Side-chain preferences of a nanobody directed at the pyocin activator PrtN

The surface covered by this nanobody lay mainly on the helices of PrtN, a pyocin activator protein from Rhodobacterales. It took in residues near the N terminus, a pair of neighbouring aromatic side chains, and a long C-terminal helical stretch that ran from hydrophobic and small residues to basic ones. All structures and effects on binding described here were computed rather than measured, and they may be mistaken.

The target sequence was: MQTIWLLMAKHEGSAVISADRVRLDYFEGMSREVFIKKVDSGEIPLPLTRLGQGQKATKCIHITDLAKYIDDCTEAARKELKRKIN

The starting nanobody sequence was: EVQLVESGGGLVQPGGSLRLSCAASGFTDVLHFESWVRQAPGKGLEWVATIEPATGTTDYVDSVQGRFTISRDNAKKSLYLQMNSLRAEDTAVYYCARTRVDLAKPKLKIVKRGQGTLVTVSS

Co-folded model of the target and the binder:
């Protein structure tokens, strides 16, 4: 729950965020082509939604899907922390 | 610019307590955490504790669970590690660290750390 509130505050209350904005803010260093390929393949499990009219509709990611992905990655990272003694 | 400055280390007997402090300026987004990591003599870095600044959610390595408490004072922009029931194996240089979740390969990465403060637990 708190992840989604932080995301809403950052993205000014928008329910959907363009895929390119998500890439720039959260996947720094990843090119647009690599990001879209990984999202399309399901390697990054963020469903794309098209908003707008026609074939040029903007690819967007719903904030609830992004929040869930962030939470899942955070949990995985915590499990990795507990498994290692560096 | 992020700056991390640790203090509070020293010599303590087994079973004793210490409180480490870190002046931790700057903000993080939803992916950044504040952490304590340590390096025992001749060994690599070990994650000790992590706190998410916005929620206060904490996590600990199993060997310190129940003995150490990470906390943050948002008004003072300070991170703390209360260490109780100290053991000889807790001897290490302790670092305050800014860490980040890597969304491409889920793990915590150290983005920045201070210079460290030595904790020695010895009779």
């Amino acid at each position: 729950m708190q992840t989604i509130w932080l995301l809403m505050a950052k993205h000014e209350g928008s329910a959907v965020i363009s895929a390119d904005r998500v890439r720039l803010d959260y996947f720094e260093g990843m090119s647009r082509e690599v990001f879209i390929k990984k999202v399309d393949s399901g390697e990054i499990p963020l469903p794309l939604t098209r908003l707008g009219q026609g074939q040029k509709a903007t690819k967007c990611i719903h904030i609830t899907d992004l929040a869930k992905y962030i939470d899942d990655c955070t949990e995985a990272a915590r499990k990795e922390l507990k498994r290692k003694i560096n | 610019e992020v700056q991390l400055v640790e203090s509070g280390g020293g010599l303590v007997q087994p079973g004793g307590s210490l409180r480490l402090s870190c002046a931790a300026s700057g903000f993080t987004d939803v992916l950044h955490f504040e952490s304590w990591v340590r390096q025992a003599p001749g060994k690599g870095l070990e994650w000790v504790a992590t706190i998410e600044p916005a929620t206060g959610t904490t996590d600990y390595v199993d060997s310190v669970q129940g003995r150490f408490t990470i906390s943050r004072d948002n008004a003072k922009k300070s991170l703390y590690l209360q260490m109780n029931s100290l053991r000889a194996e807790d001897t290490a240089v302790y670092y305050c660290a800014r860490t980040r979740v890597d969304l491409a390969k889920p793990k915590l990465k150290i983005v920045k750390r201070g210079q460290g403060t030595l904790v020695t637990v010895s009779s």

Residues were numbered sequentially along each chain, not by an antibody scheme. In the starting model, L103 of the binder's CDR3 lay against target Y26, F27, Y69, I70 and C73, and its backbone formed a hydrogen bond with Y69. From the same loop, V101, P106 and L108 together covered target C73, T74 and A77. CDR1 placed V30 and L31 around target I70, and F33 on target T74. In CDR2, T55 touched target Q2 and D59 met target R78 and K82, while framework W47 rested on target L81. Each mutant was compared with the parent sequence, meaning the best design available at that point.

The first mutant combined V to L at position 30, L to D at position 31 and L to F at position 103, and was predicted to engage the target far less tightly than the parent sequence. All three original side chains had touched target I70, and both leucines had also touched target Y26. The mutant could not be placed reliably, so its contacts were unknown. A carboxylate on this nonpolar surface, or crowding by the larger side chains, may have been responsible.

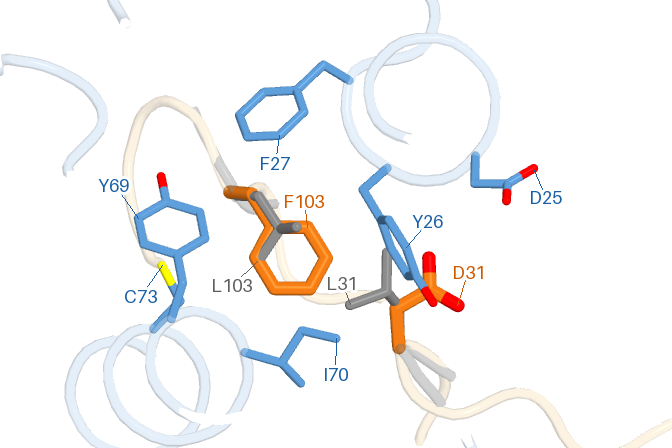
L to F at position 103 and L to D at position 31, with old side chains in gray, new ones in orange, and target residues including Y26, F27 and I70 in blue. The close-ups each come from a single predicted structure, whose polar contacts are dashed; some don't hold up in repeat predictions, and the text doesn't count them.

When V was changed to T at position 101, predicted binding went down. The valine had rested against target C73 and T74, and threonine kept both contacts while adding a hydrogen bond to T74. Since the two side chains are similar in shape, the new bond probably failed to repay the cost of removing water from the hydroxyl.

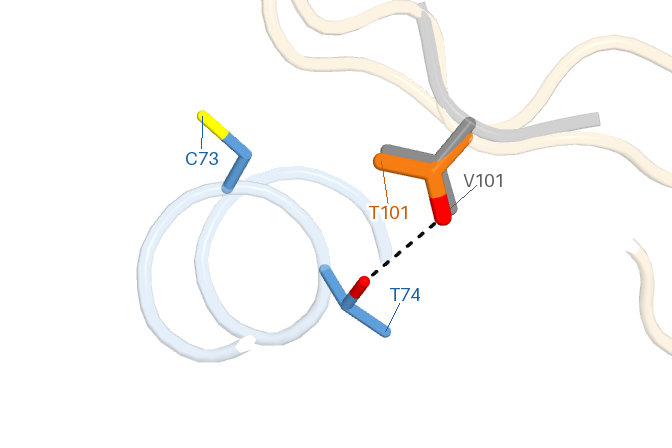
V to T at position 101, beside target C73 and T74.

L to R at position 103 appeared, in the model, to be strongly unfavorable to binding. Leucine had occupied the patch formed by target Y26, F27, Y69, I70 and C73, whereas the arginine mutant had no dependable bound arrangement. As this was the only mutation, it suggested that the patch accommodated a long, charged side chain poorly.

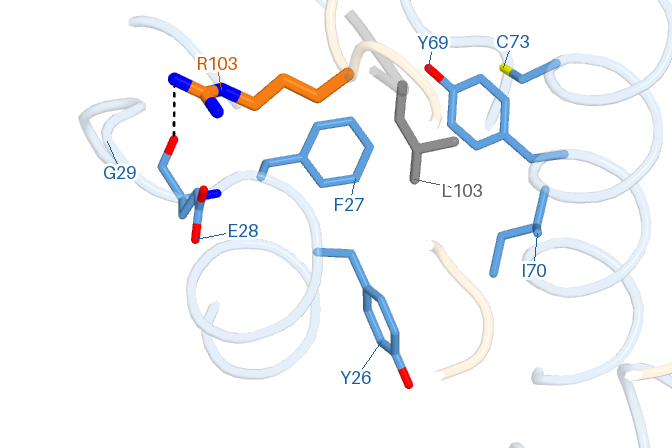
L to R at position 103, with target residues including Y26, F27, Y69, I70 and C73.

The model indicated that E to D at position 52 left the interface about as strong as before. This CDR2 glutamate had only grazed target R78. The shorter aspartate formed a salt bridge with it, and binder T57 also settled against R78. These contacts brought no evident benefit, perhaps because exposed charges are already well solvated, and the parent sequence was retained.

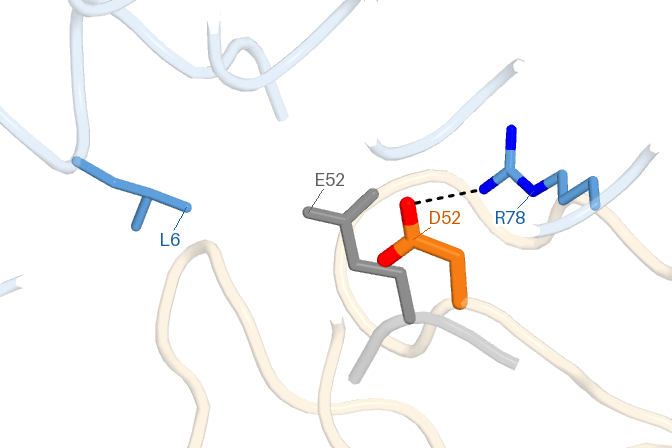
E to D at position 52, with target L6 and R78.

The binder bearing F to E at position 33, R to Y at position 100 and P to V at position 106 was expected to hold the target less tightly than the parent sequence. Position 33 exchanged packing against target T74 for a salt bridge with R78. Binder R100 had brushed target D25, Y26 and E28, but tyrosine found no steady partner, while valine preserved the proline's contact with target C73. Elsewhere, binder W47 and L108 gained contacts with target K82 and R78, respectively, but binder V101 lost target C73 and binder L103 lost target Y26. The lost hydrophobic packing may have outweighed the gains.

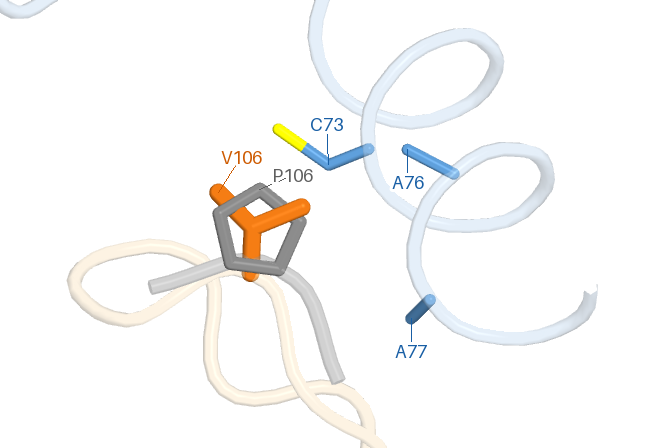
P to V at position 106, beside target C73, A76 and A77.

With V to N at position 30 and V to L at position 101, computed binding fell. Binder V30 had fitted against target T3, L6 and I70, whereas asparagine made only glancing contact with L6 and L7. Leucine at position 101 kept the valine's partners, target C73 and T74. The contacts thus pointed toward position 30, although neither mutation was tested alone.

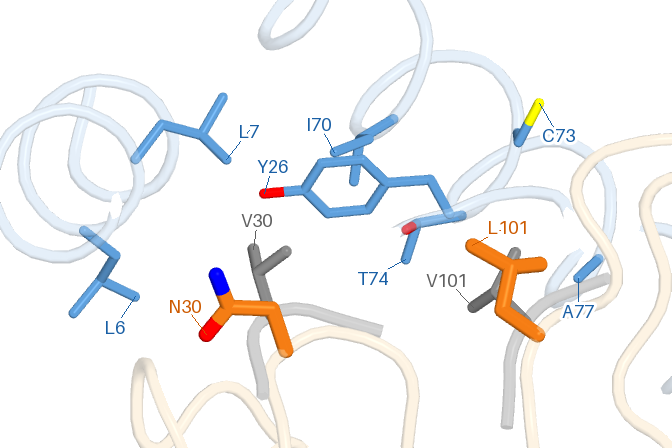
V to N at position 30 and V to L at position 101, with target residues including L6, I70, C73 and T74.

Placing L to F at position 31, R to S at position 100 and L to I at position 108 in the parent sequence seemed highly unfavorable to modelled binding. Binder L31 had contacted target Y26 and I70, binder R100 had skirted the region around target Y26, and binder L108 had lain on target A77. No reliable complex emerged, leaving no new contacts to explain the loss.

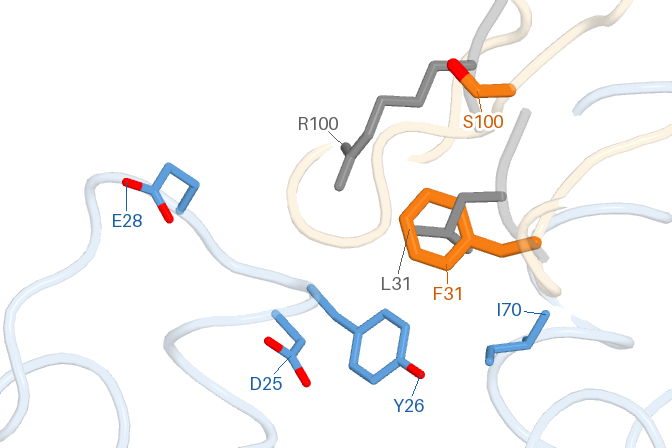
L to F at position 31 and R to S at position 100, with target D25, Y26, E28 and I70.

According to the model, L to Q at position 31, A to T at position 54 and P to G at position 106 together weakened the interface. Binder A54 had only lightly touched target Q2 and L6, whereas binder L31 and P106 had covered target Y26, I70 and C73 between them. The mutant's position on the target was uncertain. Greater polarity at position 31 and a more flexible CDR3 were both plausible causes.

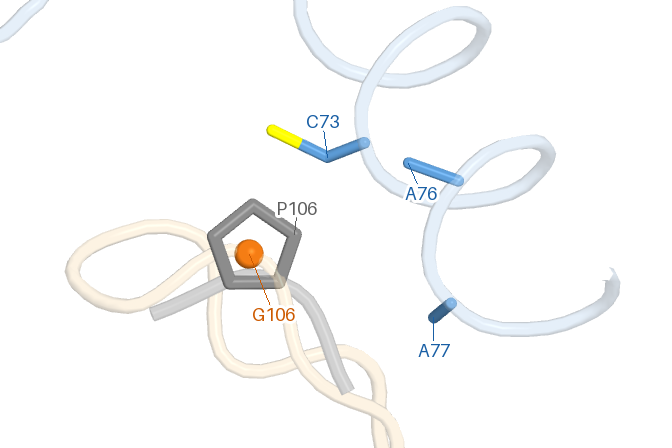
P to G at position 106, beside target C73, A76 and A77.

The mutant carrying L to F at position 108 was predicted to engage the target more tightly than the parent sequence. Leucine had packed against target A77 alone, while phenylalanine reached both A77 and R78. The broader ring probably covered more of the helix, where the methylene groups of an arginine can provide a nonpolar surface. This mutant became the parent sequence.

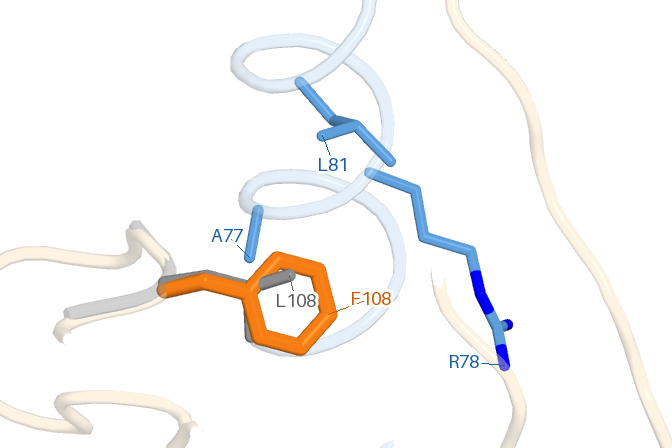
L to F at position 108, with target A77, R78 and L81.

When L to S at position 103 and P to F at position 106 were introduced, predicted binding dropped sharply. Serine kept the backbone hydrogen bond to target Y69 and the contact with F27, and formed a hydrogen bond to the backbone of Y26, but it lost the leucine's packing against Y26, I70 and C73. Phenylalanine added target A76 to the existing contact with C73, and binder D29 gained a salt bridge with target K10. These additions apparently could not replace the leucine's hydrophobic bulk, though removing the proline may also have mattered.

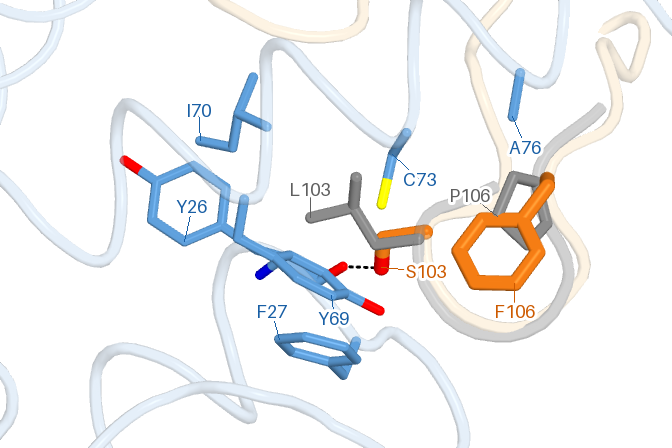
L to S at position 103 and P to F at position 106, with target Y26, F27, Y69, I70, C73 and A76.

The combination of D to W at position 59, V to F at position 101 and K to E at position 107 appeared very unfavorable to computed binding. Binder D59 had lain against target R78 and paired with K82, binder V101 had covered target C73 and T74, and binder K107 had scarcely reached target A77. The mutant gave no trustworthy bound structure. Losing the salt bridge or forcing large rings against the helix could each have contributed.

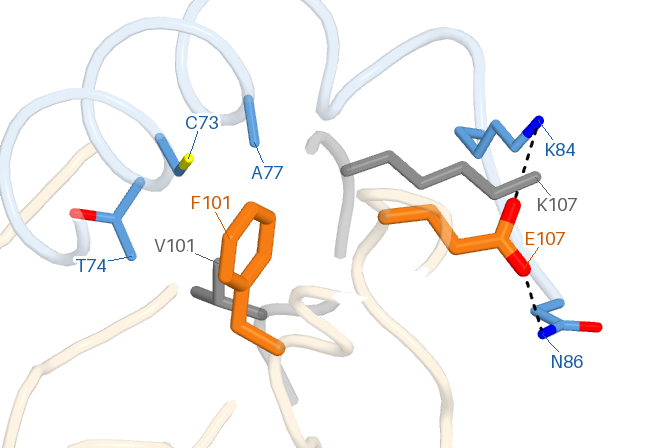
V to F at position 101 and K to E at position 107, with target residues including C73, T74 and A77.

The model indicated that T to R at position 57 and K to R at position 107 strengthened the interface. Threonine had made only marginal contact with target R78, whereas the new R57 packed against it despite the proximity of like charges. Arginines can stack through their flat guanidinium groups, which might have eased the repulsion. Position 107 still only grazed target A77, and binder R100 gained a hydrogen bond to the backbone of target Y26. The two mutations were carried forward together, with their separate contributions unresolved.

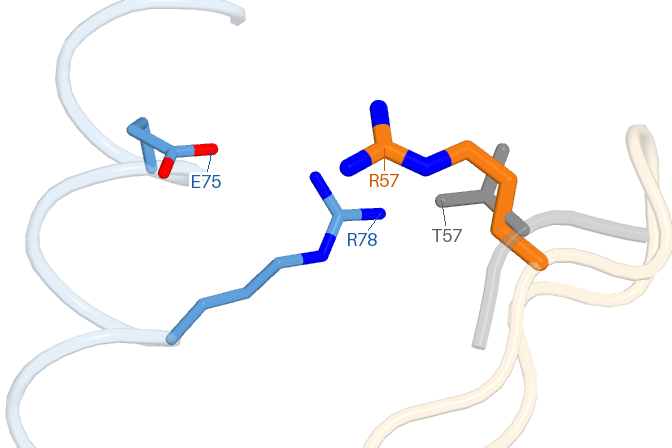
T to R at position 57, beside target E75 and R78.

The binder bearing R to G at position 107 was expected to engage the target less tightly than the new parent sequence. Arginine had lightly touched target A77, and glycine was similarly peripheral, near A77 and E80. Binder F33 gained a contact with target R78, but binder P106 lost its packing against target C73. The effect was therefore probably indirect, with glycine loosening the loop that positioned the proline.

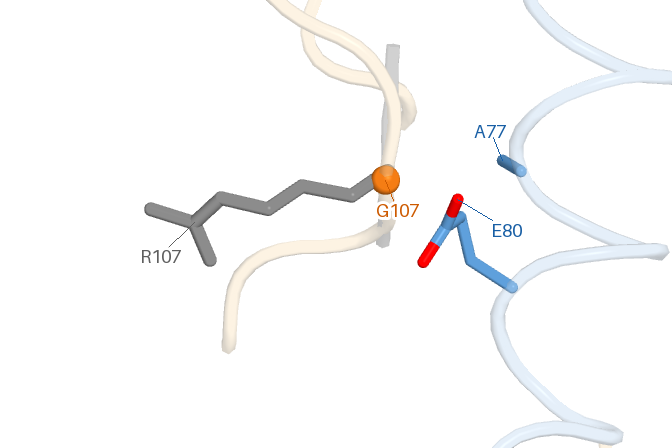
R to G at position 107, with target A77 and E80.

On making F to T at position 33 and L to N at position 103, modelled binding fell steeply. The phenylalanine had rested on target T74 and the leucine on target F27, Y69, I70 and C73, but the mutant could not be positioned with confidence. Although the mutations were not separated, the result agreed with the earlier losses when polar residues replaced binder L103.

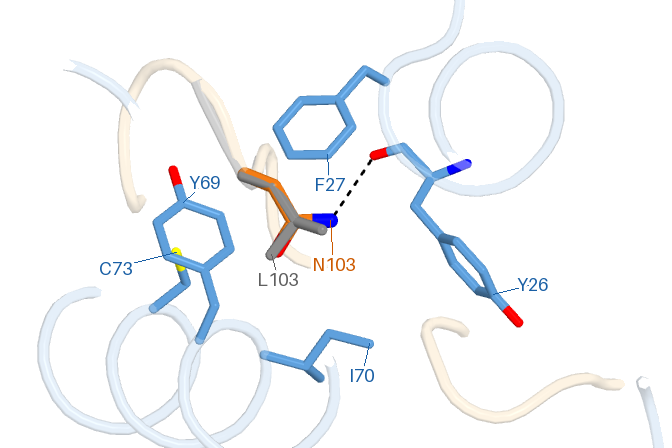
L to N at position 103, with target Y26, F27, Y69, I70 and C73.

F to H at position 33, E to D at position 52 and A to N at position 54, placed together in the parent sequence, seemed favorable to predicted binding. Histidine gave up the phenylalanine's packing against target T74 and only skimmed T74 and R78. Aspartate maintained a salt bridge with target R78 that glutamate had by then acquired. Whereas alanine had hardly reached target L6, asparagine packed against it and formed a backbone-to-backbone hydrogen bond with target M1. This hold on the N terminus was a plausible source of the gain, particularly as the aspartate alone had been neutral in an earlier background, but no mutant isolated it. Binder R100 also moved its hydrogen bond from the backbone of target Y26 to that of D25. All three mutations entered the parent sequence.

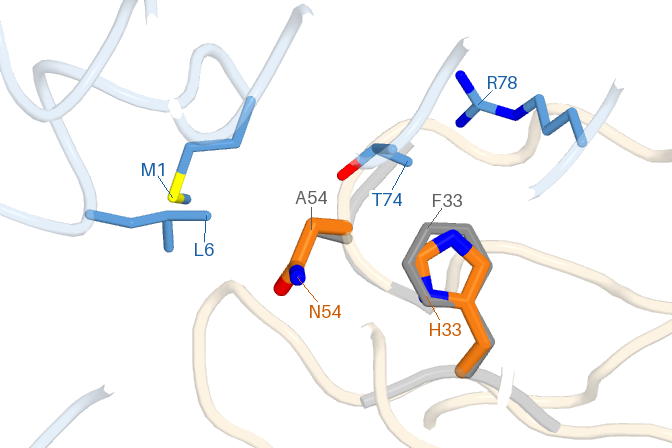
A to N at position 54 and F to H at position 33, with target M1, L6, T74 and R78.

In the model, V to I at position 30 left the strength of the interface essentially unchanged. Isoleucine retained target T3 and L6 but lost I70, while binder T55 and L103 gained contacts with target Q2 and Y26, respectively. These shifts may have cancelled out, and valine was kept.

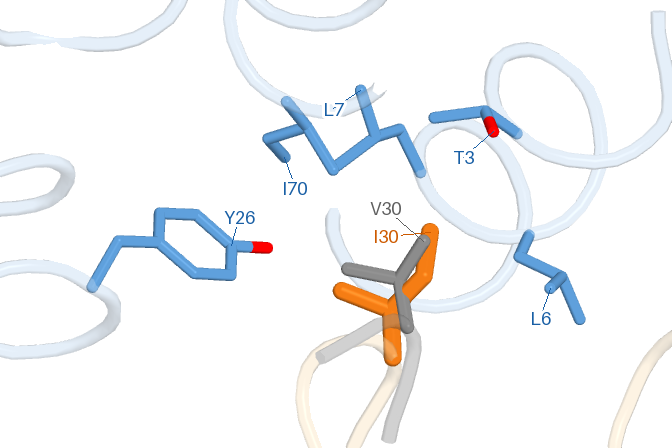
V to I at position 30, with target residues including T3, L6 and I70.

The mutant with V to T at position 30, R to F at position 57 and P to D at position 106 was predicted to bind far less tightly than the parent sequence. Threonine kept target L6 and I70 but lost T3. Phenylalanine still lay against target R78 but could not replace the salt bridge that binder R57 made with target E75 in this parent. Aspartate touched target A76 where proline had covered C73. Binder D59 also lost its packing and salt bridge with target R78, although binder L103 regained target Y26. Disruption of both charge pairing and nonpolar packing probably accounted for the decline.

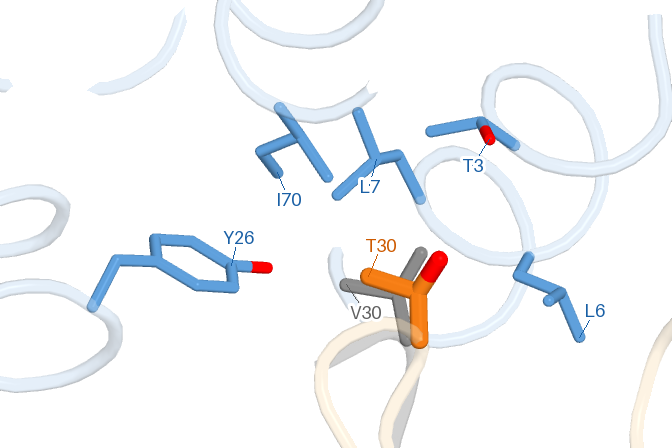
V to T at position 30, with target residues including T3, L6 and I70.

The best design overall therefore carried F to H at position 33, E to D at position 52, A to N at position 54, T to R at position 57, K to R at position 107 and L to F at position 108. It was predicted to bind far better than the starting nanobody, and its interface was modelled with confidence.

Its sequence was: EVQLVESGGGLVQPGGSLRLSCAASGFTDVLHHESWVRQAPGKGLEWVATIDPNTGRTDYVDSVQGRFTISRDNAKKSLYLQMNSLRAEDTAVYYCARTRVDLAKPRFKIVKRGQGTLVTVSS

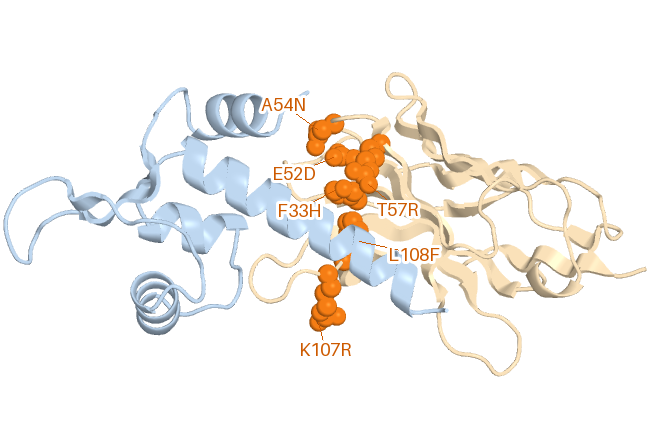
The whole final complex, with the target in pale blue, the binder in pale orange and the side chains that differ from the start as orange spheres.

Taken together, the predictions favored a binder with a closely fitted hydrophobic center. Binder L103 occupied the patch around target F27, Y69, I70 and C73, and every mutant that replaced it fared far worse, although only arginine was tested alone. Around it, the favored design kept aliphatic residues at binder positions 30 and 31, valine at 101 and proline at 106. Further along the target helix, an aromatic ring at binder position 108 was preferred over leucine for covering A77 and R78, while binder W47 and T50 lay against target L81.

At the margins, the predictions favored a set of polar partners: binder D52 and D59 for target R78, binder R57 for target E75 and R78, binder N54 for target M1 and L6, and binder R100 for target D25 and E28. Evidence for these came from combined mutations and modelled contacts, and so was less direct. The predictions argued against charged or polar side chains in the hydrophobic center, against glycine at binder position 107, and against giving up nonpolar packing to gain a hydrogen bond or salt bridge.